# Fitting a minibinder to a Bacillaceae nucleotidyl transferase domain protein

The binder covers a largely helical surface of its target, a polymerase nucleotidyl transferase domain-containing protein from Bacillaceae, where aromatic side chains lie among polar and charged ones. All structures and binding effects here are computed predictions, not experimental measurements.

Target sequence: MRHSIKRIAQQFIVSHYPESDIVWIGGSAVYGNLTTESDIDLIIIDETETPRLECYHFLGWKIEAFIYTALSLEFEFQTARYRGMPTIIKMCAEGLLIEDKQGDGREFQREAKILYEQGPQLWNEDKINEARYQITDLLSDFRSSEDFEESLFILNKLIDTLTELILRADGKWVGVGKWVARNLKSYDIDMCDKLVKYTKKYMITKDKTELISFIQSTLDNYGGELFVGYKEFFL

Starting binder, 79 residues: MSEDFREVEEKLRELKRRLETSDDFEEPFEELIRVWKEVRILERESDGSYSSEEYDILMERMVKLSELLRRKAVDDDRF

Predicted complex (target, then binder):
């Protein structure tokens, strides 16, 4: 951890969240992978505050402040398992604990490490079938689309939905952005390489054949296309 | 389905109705957290009166409600 970032975070907390009990520094600052676009990510436990994300400029840095109460942080940990999005869990698990007034911060960090290692809630049959239906619908659109711009937007959603199915069906974190690619590669590097290869080939040649076949054969591992008999309740 | 599950499910249904008829989000969020705390306590004290399937159903509903609350808070706060 760079000393100047820790000092900036401490000054920010004294200035903006003097009633905080627990503070972590998370994200790229922890790993020393700072770029010119890097933020200081803070997770702040403050019982006087409404849980939220709030963004600041402070002493020349962009700060993303994730504010929780102890109870709402626990709620975030558990609901993240059902969403497959471990952002806060991971930041608490791997973050630098810079404030822990009551000693509960270390216990939260220990819990976060356990949850992150365990992975998200395993998808049941209903969740898998929902993804199968969504991919089936998107494949139909992708096959019939003659507009390259439309096809790009359809393909983007296909990749997202397919990747989520692959990871969640085996109880793996999905994440967001760059972490989706990292998680897929870590889970199945051959799958990741083929997806990228066939996507790249489509972008160059405009021939969808191999990419469609790949997505369809991948979907077959989960029961194949699903349209007839699919139900979804609007409750 | 257990009586405790039905009581929590009814609380979640009422909370959904409130969100659909009100612009308020802070009180509904606090209520969601209280319901979740109640579910945790019931699970731990009841020697397993909830099945894992019932617990998952309640958690999925609470996730959906939290998503609705997030959208409502963003629309209301206007950053």

Every edit is in the binder, and each round is compared with the best design so far, initially the starting sequence.

## 1. What do E26Q, F29H and L32A do?

In this round's starting structure, E26 hydrogen-bonds to the target's T50, while F29 and L32 rest against its P51 and F75. Predicted affinity is about unchanged, and the edits are not kept. None of the replacements holds a steady contact, suggesting that these positions contribute little.

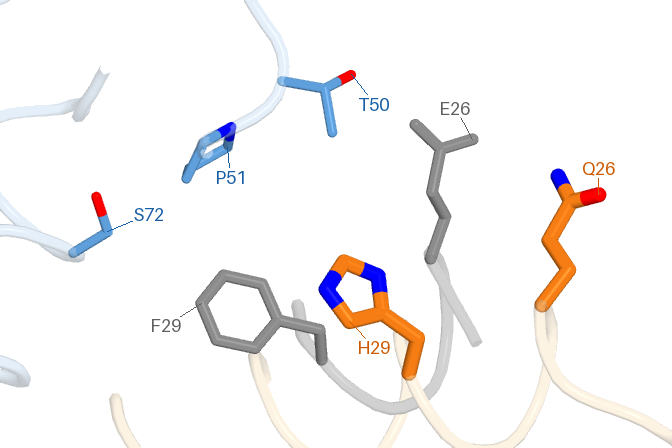
F29H and E26Q near target T50, P51 and S72, with old side chains gray, new ones orange and target residues blue. These views use one predicted model apiece and draw its polar contacts as dashes; only those that persist from model to model count as bonds in the text.

## 2. How do W36F, R40V and V63F fare?

W36 lies against target L71, E74, F75 and Q78, R40 forms a salt bridge with E74, and V63 meets T79, Y82 and R83. Predicted binding is weaker. F36 keeps the tryptophan's partners, but V40 cannot pair with E74, and F63 shifts toward F75 and Q78. Losing the charge pair may be the cost.

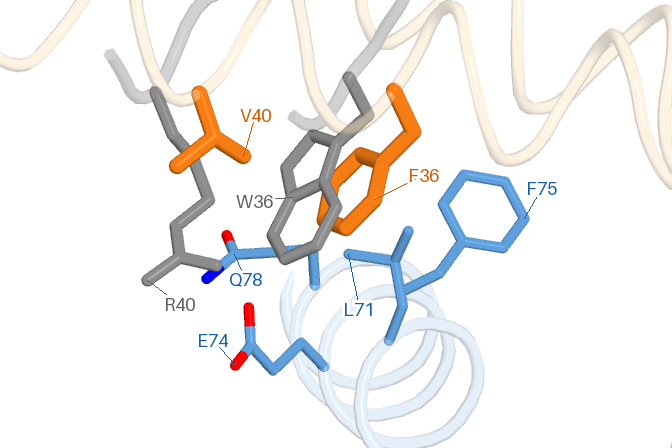
W36F and R40V beside target L71, E74, F75 and Q78.

## 3. What follows from R40Y and R70W?

R40 and R70 form salt bridges with the target's E74 and E76, respectively. Predicted affinity falls sharply. The binder has no reliable placement, possibly because neutral rings cannot balance those acidic groups.

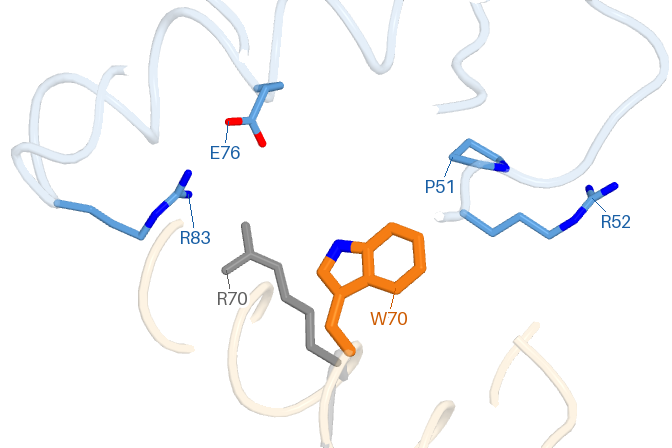
R70W, overlaid on the earlier pose, with target P51, R52, E76 and R83.

## 4. What about M59N and V63E?

Both original residues touch target T79 and Y82, with M59 also reaching Q78 and V63 reaching R83. Predicted binding is much weaker. No dependable complex emerges, and the likely reason is that polar groups replace a nonpolar patch.

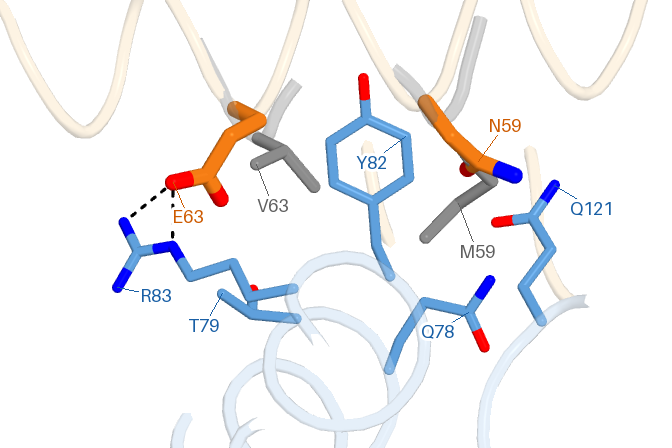
V63E and M59N near target Q78, T79, Y82, R83 and Q121.

## 5. Where do E26D, M62Q and R70K lead?

E26 bonds to the target's T50, M62 covers its F75, and R70 pairs with its E76. The combination is predicted to be very harmful. With the binder's position uncertain, contacts offer no explanation, though polar glutamine may suit F75 poorly.

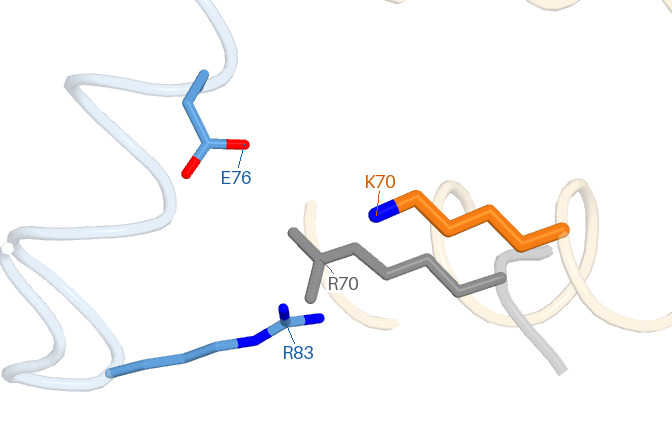
R70K with target E76 and R83.

## 6. What comes of W36F, R40K and E60G?

W36 spans target L71, E74, F75 and Q78, R40 pairs with E74, and E60 leans on Y82. Predicted affinity rises, making this the best design so far, with all three edits carried forward.

F36 keeps the same neighbors, K40 lies along E74 and preserves the salt bridge, and G60 only grazes Y82 and Q121. The binder's D56 leaves Y82 and pairs with target R81, while its E67 pairs with target R83. These new salt bridges may explain the gain, but no edit can be credited alone.

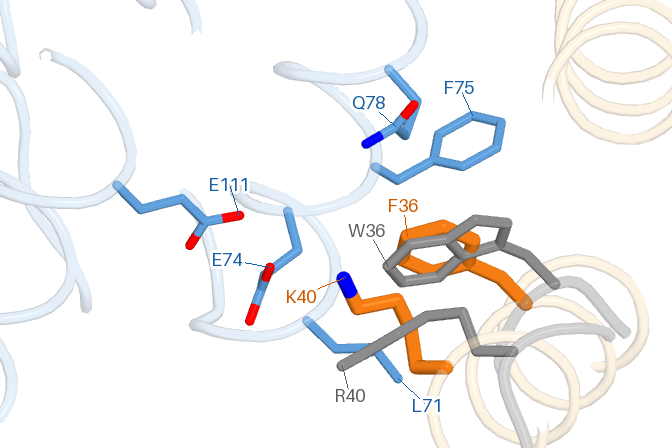
W36F and R40K with target L71, E74, F75, Q78 and E111.

## 7. What is the effect of V63Y and R70E?

V63 sits against the target's T79 and Y82, and R70 now only brushes its E76. Predicted affinity is lower. Y63 also reaches R83, E70 has no steady partner, and the salt bridges from binder D56 and E67 disappear. The bulky ring may disturb the fit that allows them.

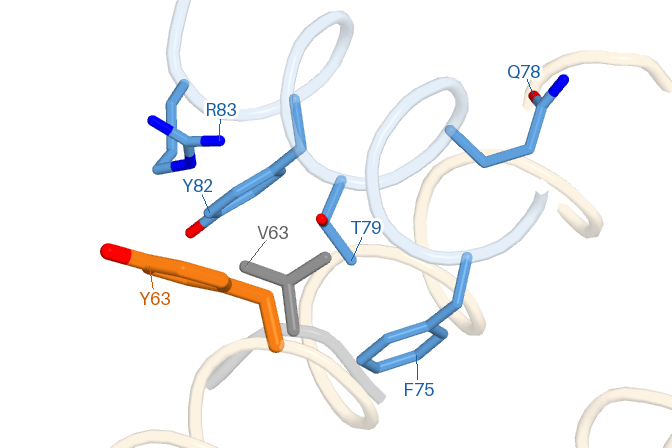
V63Y among target F75, Q78, T79, Y82 and R83.

## 8. How does the binder respond to F36L, R44Y and M59F?

F36 contacts target L71, E74, F75 and Q78, M59 touches Q78, and R44 has no steady partner. Predicted affinity drops steeply. The binder cannot be placed with confidence, perhaps because leucine covers less of that patch than a ring.

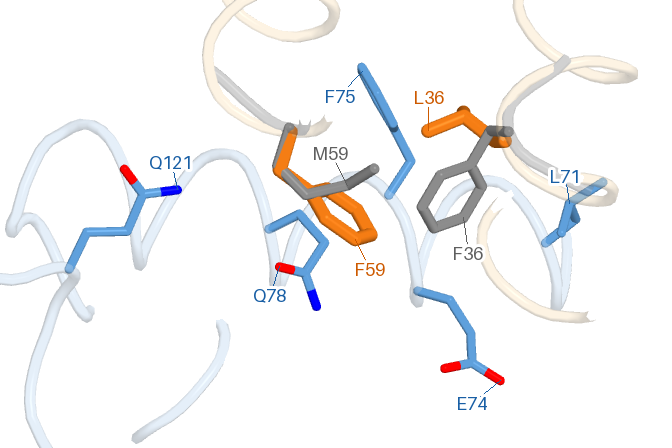
F36L and M59F, overlaid on the earlier pose, with target L71, E74, F75, Q78 and Q121.

## 9. What happens with R44L and D56N?

R44 makes no lasting contact, whereas D56 pairs with the target's R81 and hydrogen-bonds to its Q121. Predicted binding is weaker. L44 stays unengaged, and N56 still bonds to Q121 but loses R81. Asparagine resembles aspartate in shape, so the missing negative charge is the likely cause.

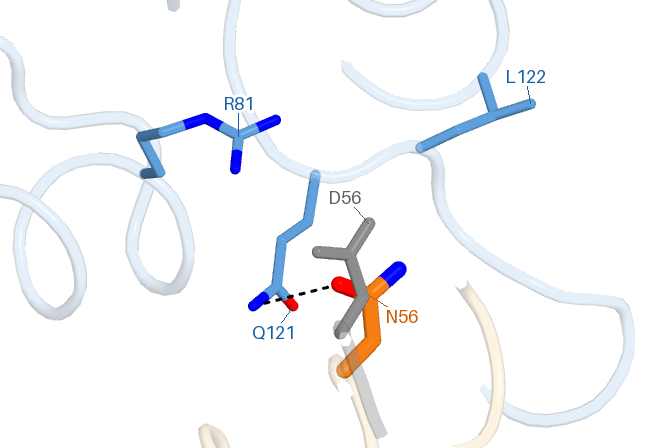
D56N near target R81, Q121 and L122.

## 10. What do I33L and M59Y bring?

I33 touches target L71 and F75, and M59 lies against Q78. Predicted binding is stronger, and both edits join the best design so far. L33 keeps F75 and trades L71 for S72, while Y59 stays on Q78. Leucine's greater preference for helices may help, but the contacts do not clearly explain the gain.

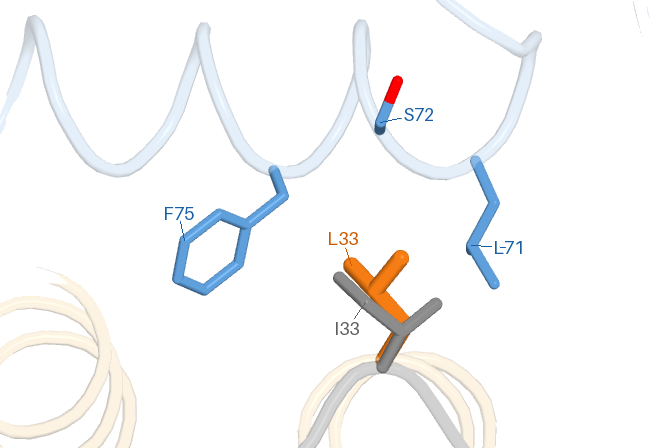
I33L beside target L71, S72 and F75.

## 11. How do D56H and K64D play out?

D56 holds the target's R81 and Q121, and K64 rests on its Y82. Predicted affinity is far lower. H56 keeps Q121 but loses R81, and D64 takes over R83 from the binder's E67. The new salt bridge apparently cannot repay those lost.

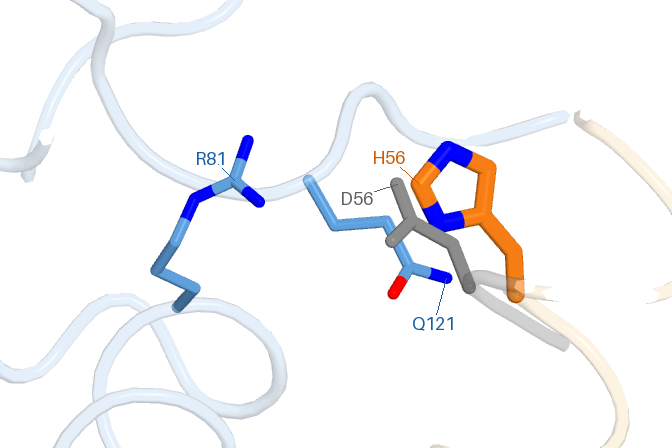
D56H with target R81 and Q121.

## 12. What results from L32Q, E53P and V63A?

L32 skims target F75, E53 has no steady contact, and V63 meets T79 and Y82. These edits are predicted to be very harmful. Q32 touches F75, P53 stays unengaged, and A63 keeps the valine's partners, so contacts hardly explain the drop. Alanine may fill its space poorly, or proline may disturb the third helix.

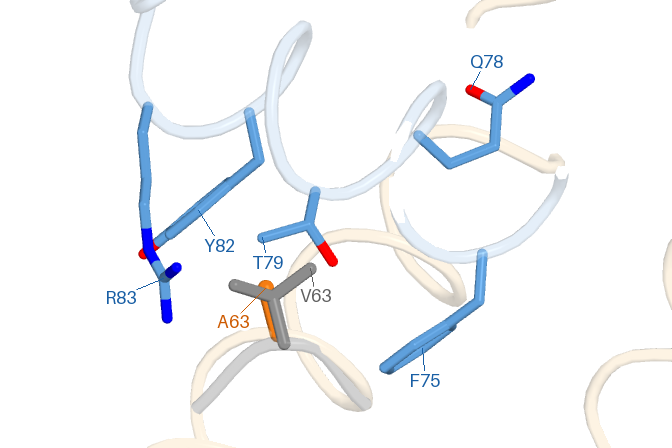
V63A among target F75, Q78, T79, Y82 and R83.

## 13. What about D56H with S66N?

D56 engages the target's R81 and Q121, and S66 adjoins its F75. Predicted binding is much weaker. N66 stays on F75, but H56 loses R81 and only grazes Q121, again pointing to the missing aspartate.

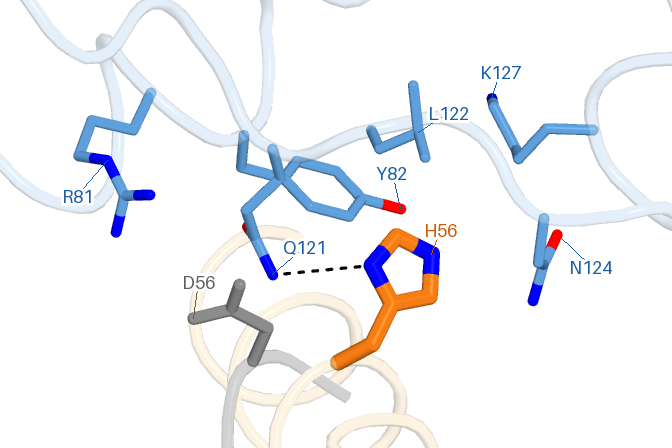
D56H near target R81, Y82, Q121, L122, N124 and K127.

## 14. How do Y59M, M62F and S66N compare?

Y59 lies on target Q78, while M62 and S66 meet F75. The set is predicted to be harmless but no real help, and is not kept. Each replacement retains its partner. Since S66N is tolerated here, D56H is the likelier cause of the previous round's loss.

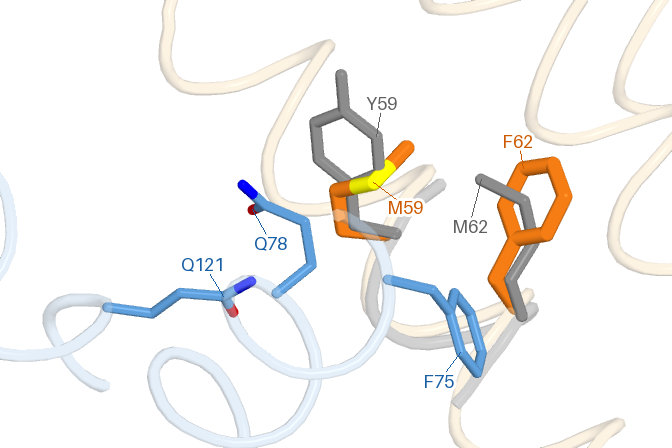
Y59M and M62F with target F75, Q78 and Q121.

## 15. What do S22G, D56H and V63A change?

S22 sits in a loop without steady target contact, D56 holds target R81 and Q121, and V63 touches T79 and Y82. Predicted affinity falls sharply. The binder shifts, with G22 unengaged, A63 keeping its neighbors and H56 retaining only Q121. The lost bridge to R81 probably contributes.

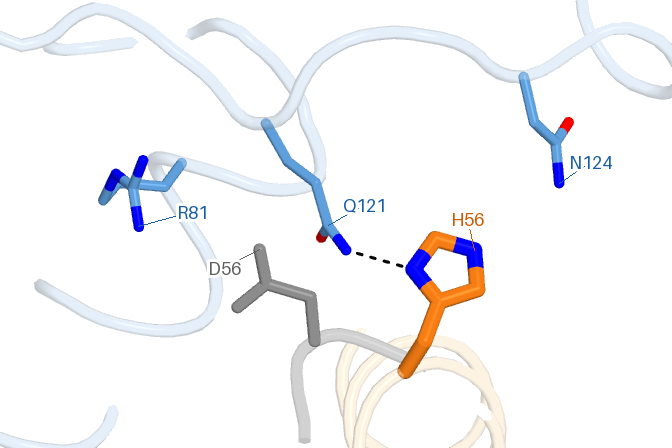
D56H beside target R81, Q121 and N124.

## 16. What happens with D56H, G60E and K64D?

D56 pairs with the target's R81, G60 lightly touches its Y82 and Q121, and K64 leans on Y82. Predicted binding is far weaker. H56 meets Y82 and Q121, E60 pairs with target K127, and D64 pairs with R83. Salt bridges elsewhere seem unable to replace the one to R81.

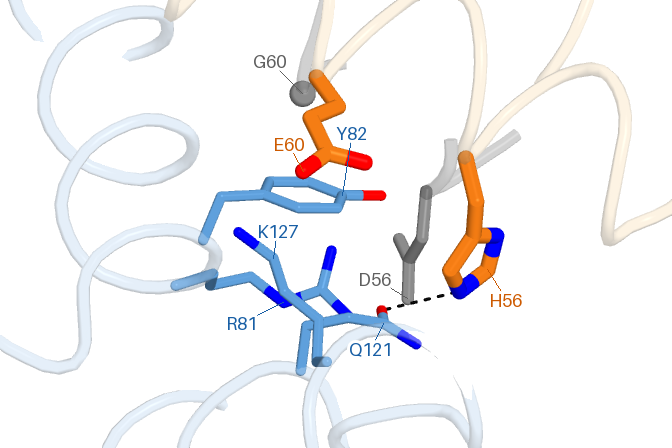
D56H and G60E with target R81, Y82, Q121 and K127.

## What does this target want from a binder?

The best design overall comes from round 10 and carries I33L, W36F, R40K, M59Y and E60G. Its interface is confidently modelled, and its predicted affinity is far higher than at the start.

Final sequence: MSEDFREVEEKLRELKRRLETSDDFEEPFEELLRVFKEVKILERESDGSYSSEEYDILYGRMVKLSELLRRKAVDDDRF

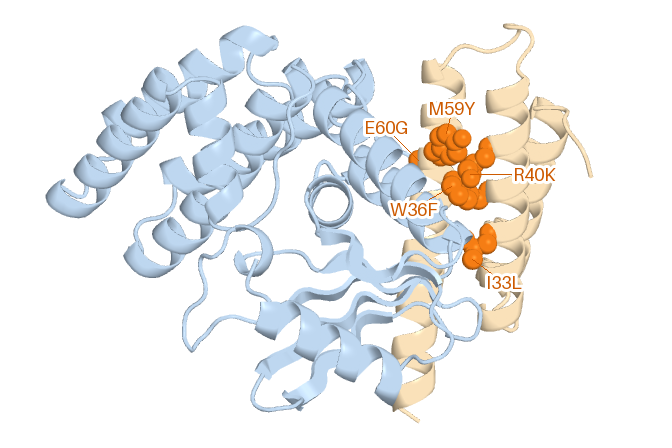
The final complex, with the target pale blue, the binder pale orange and side chains that differ from the start as orange spheres.

The predictions favor nonpolar cover around the target's F75, supplied by binder L33, an aromatic ring at 36, and methionine or phenylalanine at 62. Tyrosine or methionine at binder position 59 suits target Q78, and a compact valine at 63 suits T79 and Y82.

Around this patch they favor complementary charges: binder K40 for target E74, E67 for R83, and especially D56 for R81, since every variant replacing that aspartate has weaker predicted binding.

They argue against removing the charge at 40 or 56, placing polar residues at 59 and 63 together, and making 63 much larger or smaller. Because edits always come in groups, these preferences remain inferences.